Reading a nanobody interface on a DUF4296 protein

The binder covers a largely helical surface, with neighbouring loops, on a DUF4296 domain-containing protein from Chitinophagaceae. Exposed aromatic and aliphatic side chains lie there among charged ones. The structures and binding effects below may be plausible, but all are computed, not measured.

Target sequence: MRFLFLSLFFLFSCSGEVPKGVLPPKKMEAVLYDVIRADEWVDFASLQDSTFRKFSKRTALYDSVFRLHSISKDDYRKSMSFYQGRPDLLKEILGSLKAKSDTALKRLNDTTKHL

Starting nanobody (VHH): EVQLVESGGGLVQPGGSLRLSCAASGYTSGIIVYGWYRQAPGKGREFVAAIYDDGSTSYADSVKGRFTISRDNSKNTVYLQMNSLRAEDTAVYYCAALAILTPPYLYWGQGTQVTVSS

In silico complex, binder last:
């Protein structure tokens, strides 16, 4: 007579996660870091080119950032919308970005001005 | 890590031409744009030209119609064709690359001197 022990593996999505389709905080931080670096390139290049199409070049660089991070533009937009509604989580991400770059918080505050 | 090495600088008369080369090595798969910058004595570094992953380009107003940026992906090499050179083009020319996924995000070559003088 064989004893069959059914172990219930509890899939542990521990620690109060982000919704399906939202980037986890560490992934969001890595993507934002590279988006900010892309913005800095565009801003610097545009100083000497009066015909510089910031929106077009910014979009091209963002598409490259998203491709190399294996995310879609929609993943990024949905994630930004989520984190803007969660100031506790967003504060942690922005604090970590500030430790890496003094320009991170300025970019988030000025995005509408440069887009 | 990315390494950038410029070559092709030199002395040229006004109206002359030079072709600069920038060979990239190392972590080149993370590069999303190449650029050329220049710095004249006593001045800040200024943007000259860029080439993006989609093949689009941009140029500083001061060089439009005279300079052309291009790339050869098989050689990881970026070029700057400089025509109709003027005295104000005299500078050290730097290749630059924006790479992502690892810091630092902006890489510079060591520079190549371009001197336009009669």
């Amino acid at each position: 007579m064989r004893f069959l022990f059914l172990s219930l593996f509890f899939l542990f999505s521990c620690s109060g996660e982000v919704p399906k389709g939202v980037l986890p905080p560490k992934k969001m931080e890595a993507v934002l870091y590279d988006v900010i670096r892309a913005d800095e390139w565009v801003d610097f290049a545009s100083l000497q080119d009066s015909t510089f199409r910031k929106f077009s070049k910014r979009t091209a660089l963002y598409d490259s950032v998203f491709r190399l991070h294996s995310i879609s533009k929609d993943d990024y937009r949905k994630s930004m919308s989520f984190y803007q509604g969660r100031p506790d989580l967003l504060k942690e991400i922005l604090g970590s970005l500030k430790a890496k770059s003094d320009t991170a918080l300025k970019r988030l505050n000025d995005t509408t001005k440069h887009l | 890590e990315v390494q950038l090495v410029e070559s092709g600088g030199g002395l040229v008369q006004p109206g002359g031409s030079l072709r600069l080369s920038c060979a990239a090595s190392g972590y080149t798969s993370g590069i999303i744009v190449y650029g050329w910058y220049r710095q004249a004595p006593g001045k800040g570094r200024e943007f000259v030209a860029a080439i993006y992953d989609d093949g689009s380009t941009s140029y500083a107003d001061s060089v439009k119609g005279r300079f052309t940026i291009s790339r050869d992906n098989s050689k990881n090499t970026v070029y700057l064709q400089m025509n109709s050179l003027r005295a104000e083009d005299t500078a050290v020319y730097y290749c630059a690359a924006l790479a992502i996924l690892t810091p630092p995000y902006l890489y510079w070559g060591q520079g190549t001197q371009v001197t336009v003088s009669s």

Numbering is sequential along each chain, not an antibody scheme. Every change is in the binder, and each mutant is built on and compared with the best design so far.

1. Problem: What does G35R/A97Y/Y105M do, across CDR1 and CDR3? Solution: Predicted binding is reduced, and no reliable pose emerges. Binder G35 and A97 originally graze target W41, while Y105 lies against target R37 and hydrogen-bonds to E40. Crowding or the loss of that bond could be responsible, but the changes cannot be separated.

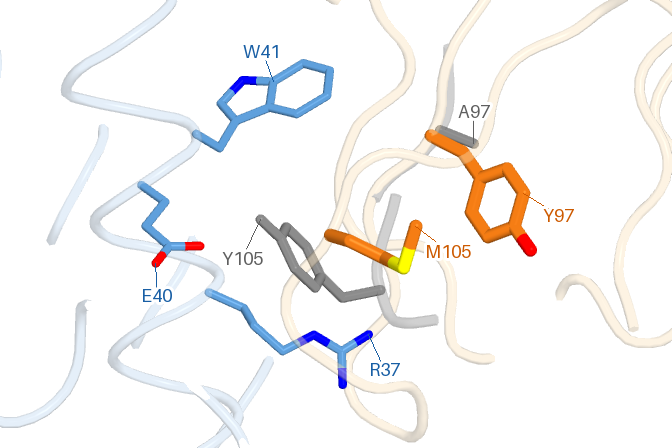
Y105M and A97Y overlaid on the earlier pose near target R37, E40 and W41, with old side chains gray, new ones orange and target residues blue. Each close-up shows one of several predicted models, with close polar atoms joined by dashes; some don't hold up in repeat predictions, and the text doesn't count them.

2. Problem: How does Y52I, in CDR2, fare? Solution: It is computed to be unfavorable. The tyrosine hydrogen-bonds to target W41 and rests on K57 and L61. Isoleucine cannot make that bond, which may matter in this background, though the mutant's pose is too uncertain to tell.

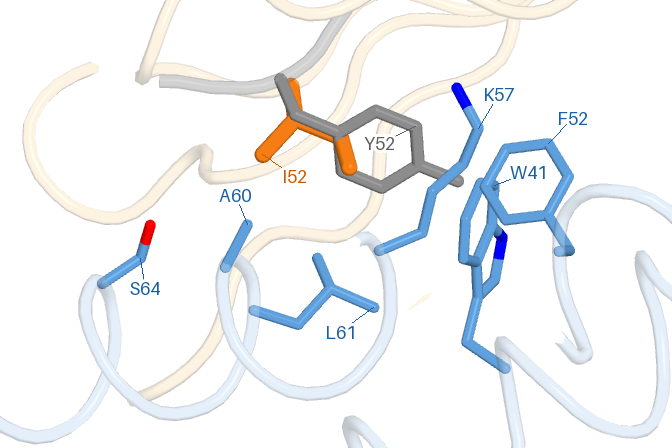
Y52I among target W41, K57 and L61.

3. Problem: What follows from D53V, in CDR2? Solution: The change is predicted to diminish binding, leaving no dependable pose. Aspartate hydrogen-bonds to target S64 and forms a salt bridge with R67. Valine can do neither, a likely cause.

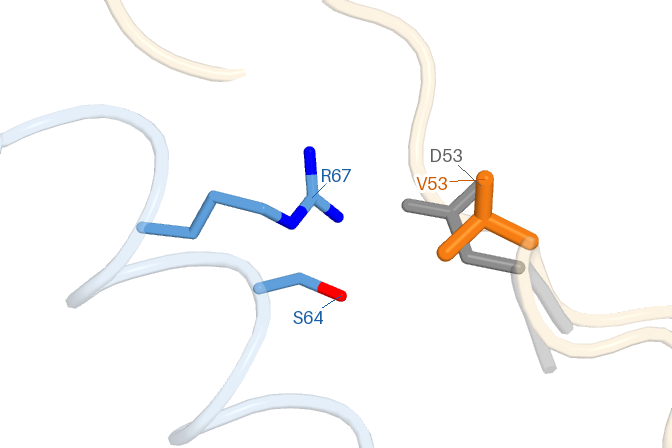
D53V overlaid on the earlier pose beside target S64 and R67.

4. Problem: How does S58T/Y59F/A97V, in CDR2 and CDR3, compare? Solution: Predicted binding is reduced, and placement becomes uncertain. Beforehand, binder S58 sits against target F52, while Y59 and A97 only brush target D49 and W41. These contacts do not single out a cause.

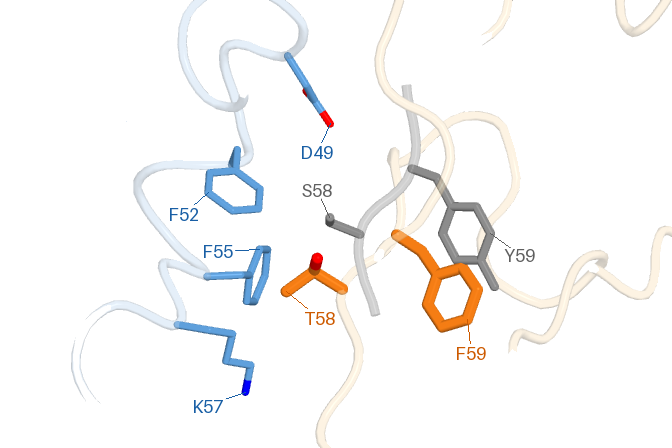
S58T and Y59F near target D49, F52 and K57.

5. Problem: What is the effect of I32N, in CDR1? Solution: This mutant is computed to be unfavorable and has no trustworthy pose. Isoleucine nestles against target L61 and S64, and polar asparagine probably replaces that hydrophobic surface poorly.

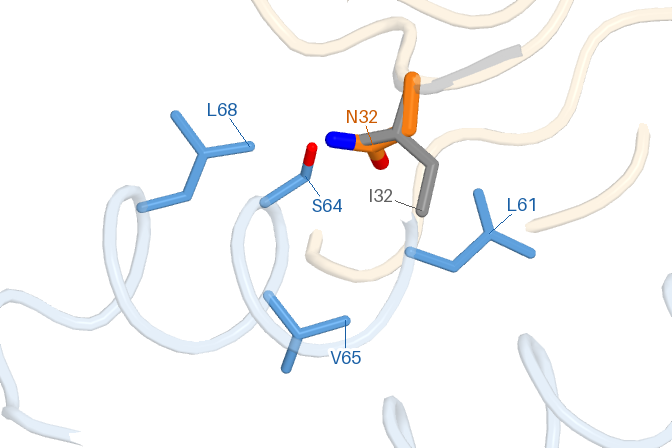
I32N overlaid on the earlier pose near target L61, S64 and L68.

6. Problem: What happens with D53E, in CDR2? Solution: Predicted binding is improved, and the change is kept. Glutamate retains the hydrogen bond to target S64 and the salt bridge with R67, perhaps reaching them more comfortably with its extra methylene. Elsewhere, binder P104 gains contact with target R107.

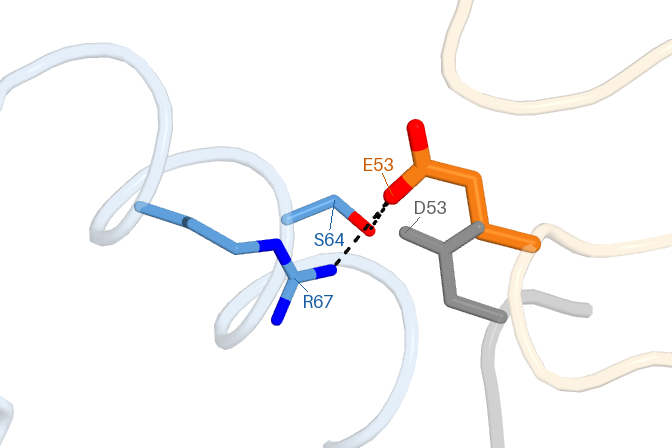
D53E beside target S64 and R67.

7. Problem: How does S56A, in CDR2, fare? Solution: It is predicted to diminish binding sharply, with no reliable pose. Serine hydrogen-bonds to target K57. Alanine lacks only the hydroxyl, which suggests that this small polar contact matters.

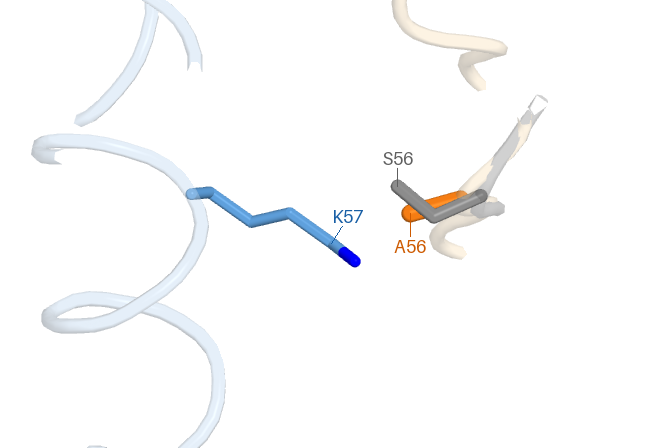
S56A beside target K57.

8. Problem: What does G35F do, in CDR1? Solution: Predicted binding is reduced. Glycine grazes target W41, whereas phenylalanine meets target F52 in a shifted pose. Binder Y52 gains target A60 and binder I100 gains target R37, but binder V33 and Y37 both lose W41, and Y37 also loses F44. The ring seems too bulky for the original fit.

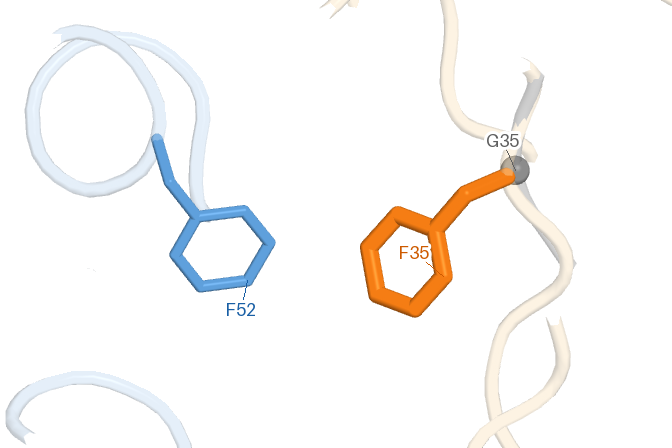
G35F near target F52, with the old binder overlaid on the new pose.

9. Problem: What follows from I100F, in CDR3? Solution: The change is computed to be favorable and is carried forward. Phenylalanine keeps isoleucine's contacts with target D34, V65 and L68 and adds R37 and A38, apparently filling this site more fully. Among other adjustments, the backbone of binder Y59 bonds to target D49, while binder V33 and Y52 lose target L61.

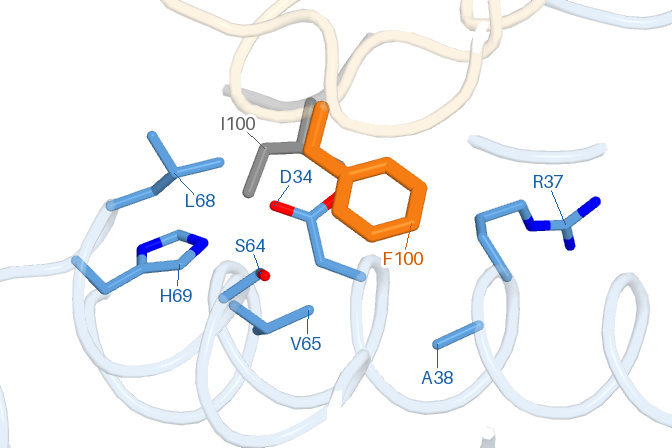
I100F among target D34, R37, A38, V65 and L68.

10. Problem: What is the effect of V33I, in CDR1? Solution: It is predicted to boost binding greatly and joins the best design so far. Valine here touches only target W41, while isoleucine spans W41 and L61. One extra carbon probably closes a hydrophobic gap, outweighing the lost contact between binder Y37 and target F44.

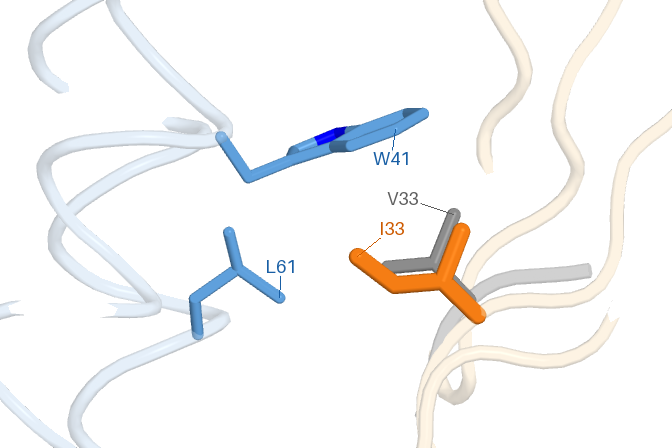
V33I beside target W41 and L61.

11. Problem: How does Y52M, in CDR2, compare? Solution: Predicted binding is essentially unchanged, so tyrosine stays. Methionine gives up the hydrogen bond and packing with target W41, keeps K57 and picks up L61. Binder S56 and T57 also gain contacts with target K57, so gains may balance losses.

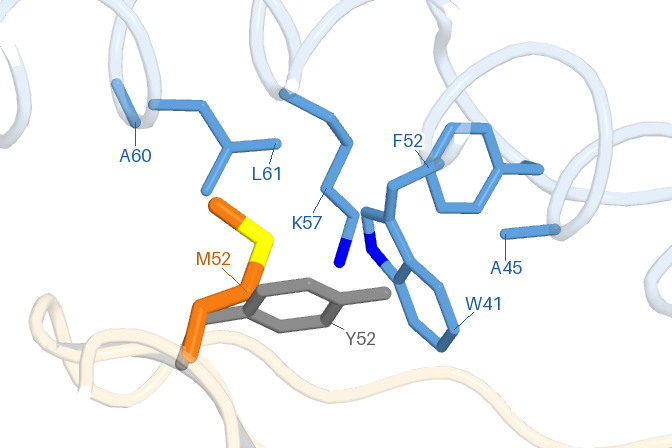
Y52M among target W41, K57 and L61.

12. Problem: What happens with E53T, in CDR2? Solution: Predicted binding is greatly reduced, and the pose is uncertain. Short, neutral threonine cannot replace glutamate's salt bridge to target R67 and may not reach S64.

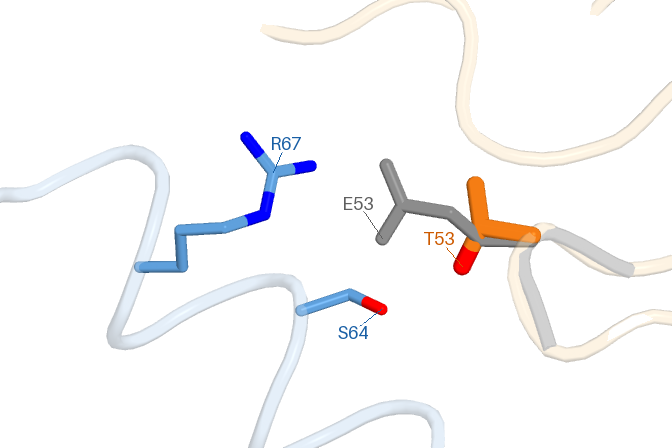
E53T overlaid on the earlier pose beside target S64 and R67.

13. Problem: What does F100Y do, in CDR3? Solution: It is computed to be strongly unfavorable. Tyrosine keeps the ring's contacts with target D34, R37, A38 and V65, adds L68 and hydrogen-bonds to the A38 backbone. Elsewhere, binder D61 loses packing on target D49 and S50. The contacts do not readily explain so large a drop, though burying a hydroxyl may be costly.

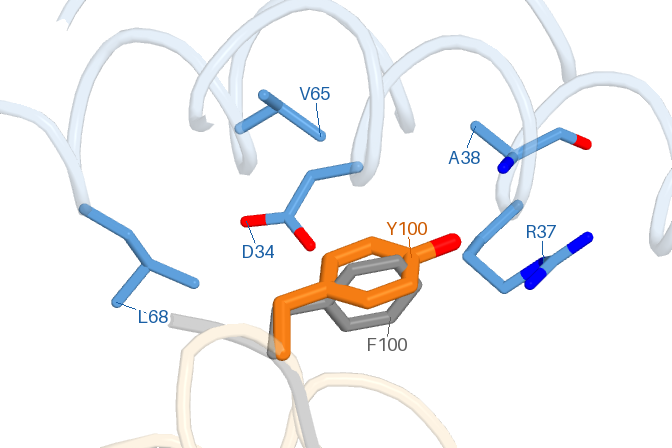
F100Y among target D34, R37, A38, V65 and L68.

14. Problem: How does E53W, in CDR2, fare? Solution: This mutant is predicted to diminish binding severely, and no dependable pose remains. Tryptophan replaces the carboxylate serving target S64 and R67 with uncharged bulk. The failure of neutral residues both small and large points to a need for negative charge.

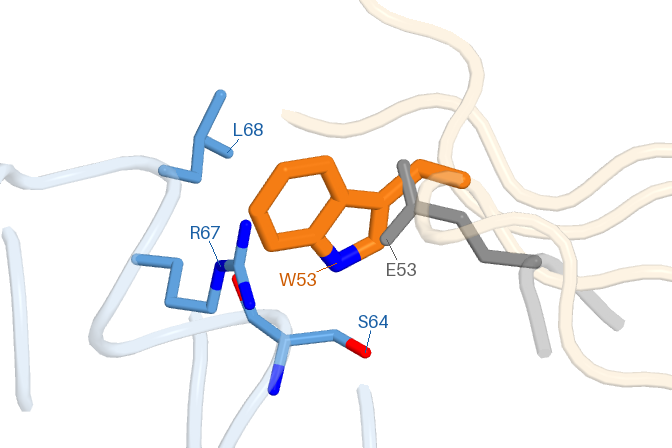
E53W near target S64, R67 and L68.

15. Problem: What follows from I32G, in CDR1? Solution: Predicted binding is much reduced. Isoleucine now lies against target S64 and L68, while glycine makes no lasting contact, and binder L98 loses target W41. As with asparagine, missing hydrophobic bulk is a likely reason.

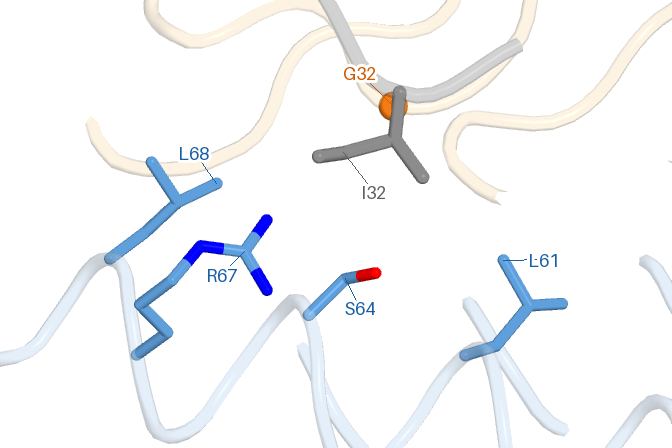
I32G near target L61, S64 and L68.

16. Problem: What is the effect of E53G/L98N/L101Q, in CDR2 and CDR3? Solution: The combination is computed to be highly unfavorable, with no trustworthy pose. It removes the carboxylate facing target S64 and R67 and puts polar residues where leucines meet target W41 and H69. Losing the acid might suffice, so the leucines' importance stays unresolved.

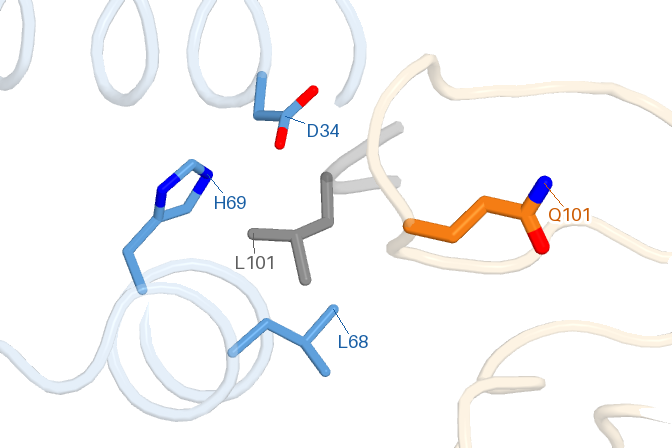
L101Q overlaid on the earlier pose near target D34, L68 and H69.

17. Problem: How does S29F/Y52I/L106G, across all three CDRs, compare? Solution: Predicted binding is improved, and all three changes are kept. Binder F29 rests on target L68, which serine only brushed. I52 loses the hydrogen bond to target W41 but packs against W41, K57 and L61. Binder position 106 stays peripheral, grazing target L115 instead of T111. No single change can take the credit. Y52I alone was unfavorable in the starting design, so its effect may depend on its neighbours, or its companions may compensate.

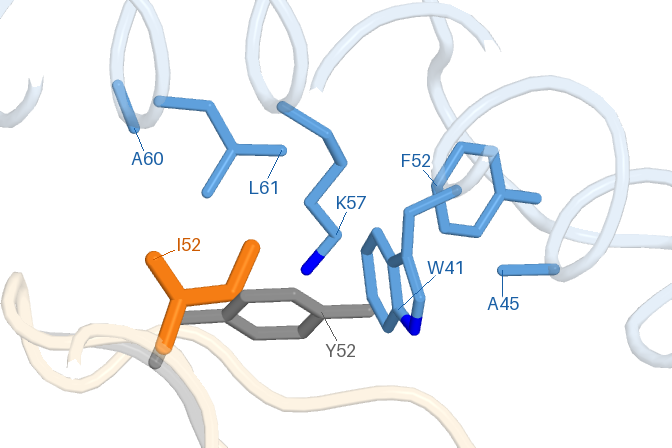
Y52I among target W41, K57 and L61.

The best design overall carries S29F/V33I/Y52I/D53E/I100F/L106G. Its modelled interface is confident, and its predicted binding is much improved over the start.

Final sequence: EVQLVESGGGLVQPGGSLRLSCAASGYTFGIIIYGWYRQAPGKGREFVAAIIEDGSTSYADSVKGRFTISRDNSKNTVYLQMNSLRAEDTAVYYCAALAFLTPPYGYWGQGTQVTVSS

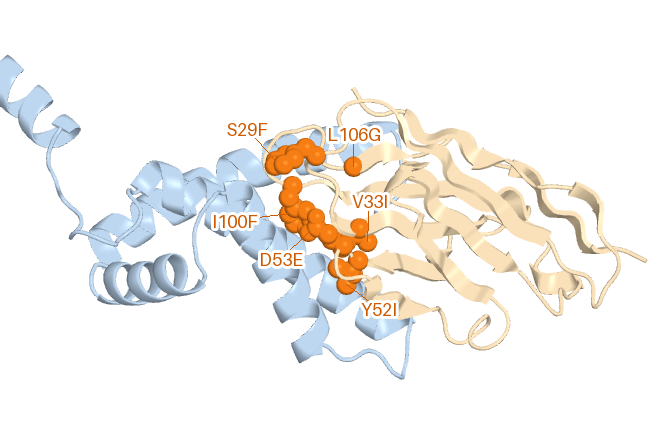
The final complex, with the target pale blue, the binder pale orange and side chains that differ from the start as orange spheres.

For this target, the predictions favor closely fitted hydrophobic binder residues: isoleucine at 33 across target W41 and L61, isoleucine at 32 against target S64 and L68, and phenylalanine at 100 among target D34, R37, A38 and V65. They also favor an acid at binder 53, preferably glutamate, for target S64 and R67, and serine at binder 56 for target K57. Binder 52 accepts tyrosine, methionine or isoleucine in at least some backgrounds, while phenylalanine at 29 has support only in combination. The predictions argue against neutral residues at binder 53, asparagine or glycine at 32, bulk at 35, alanine at 56 and tyrosine at 100.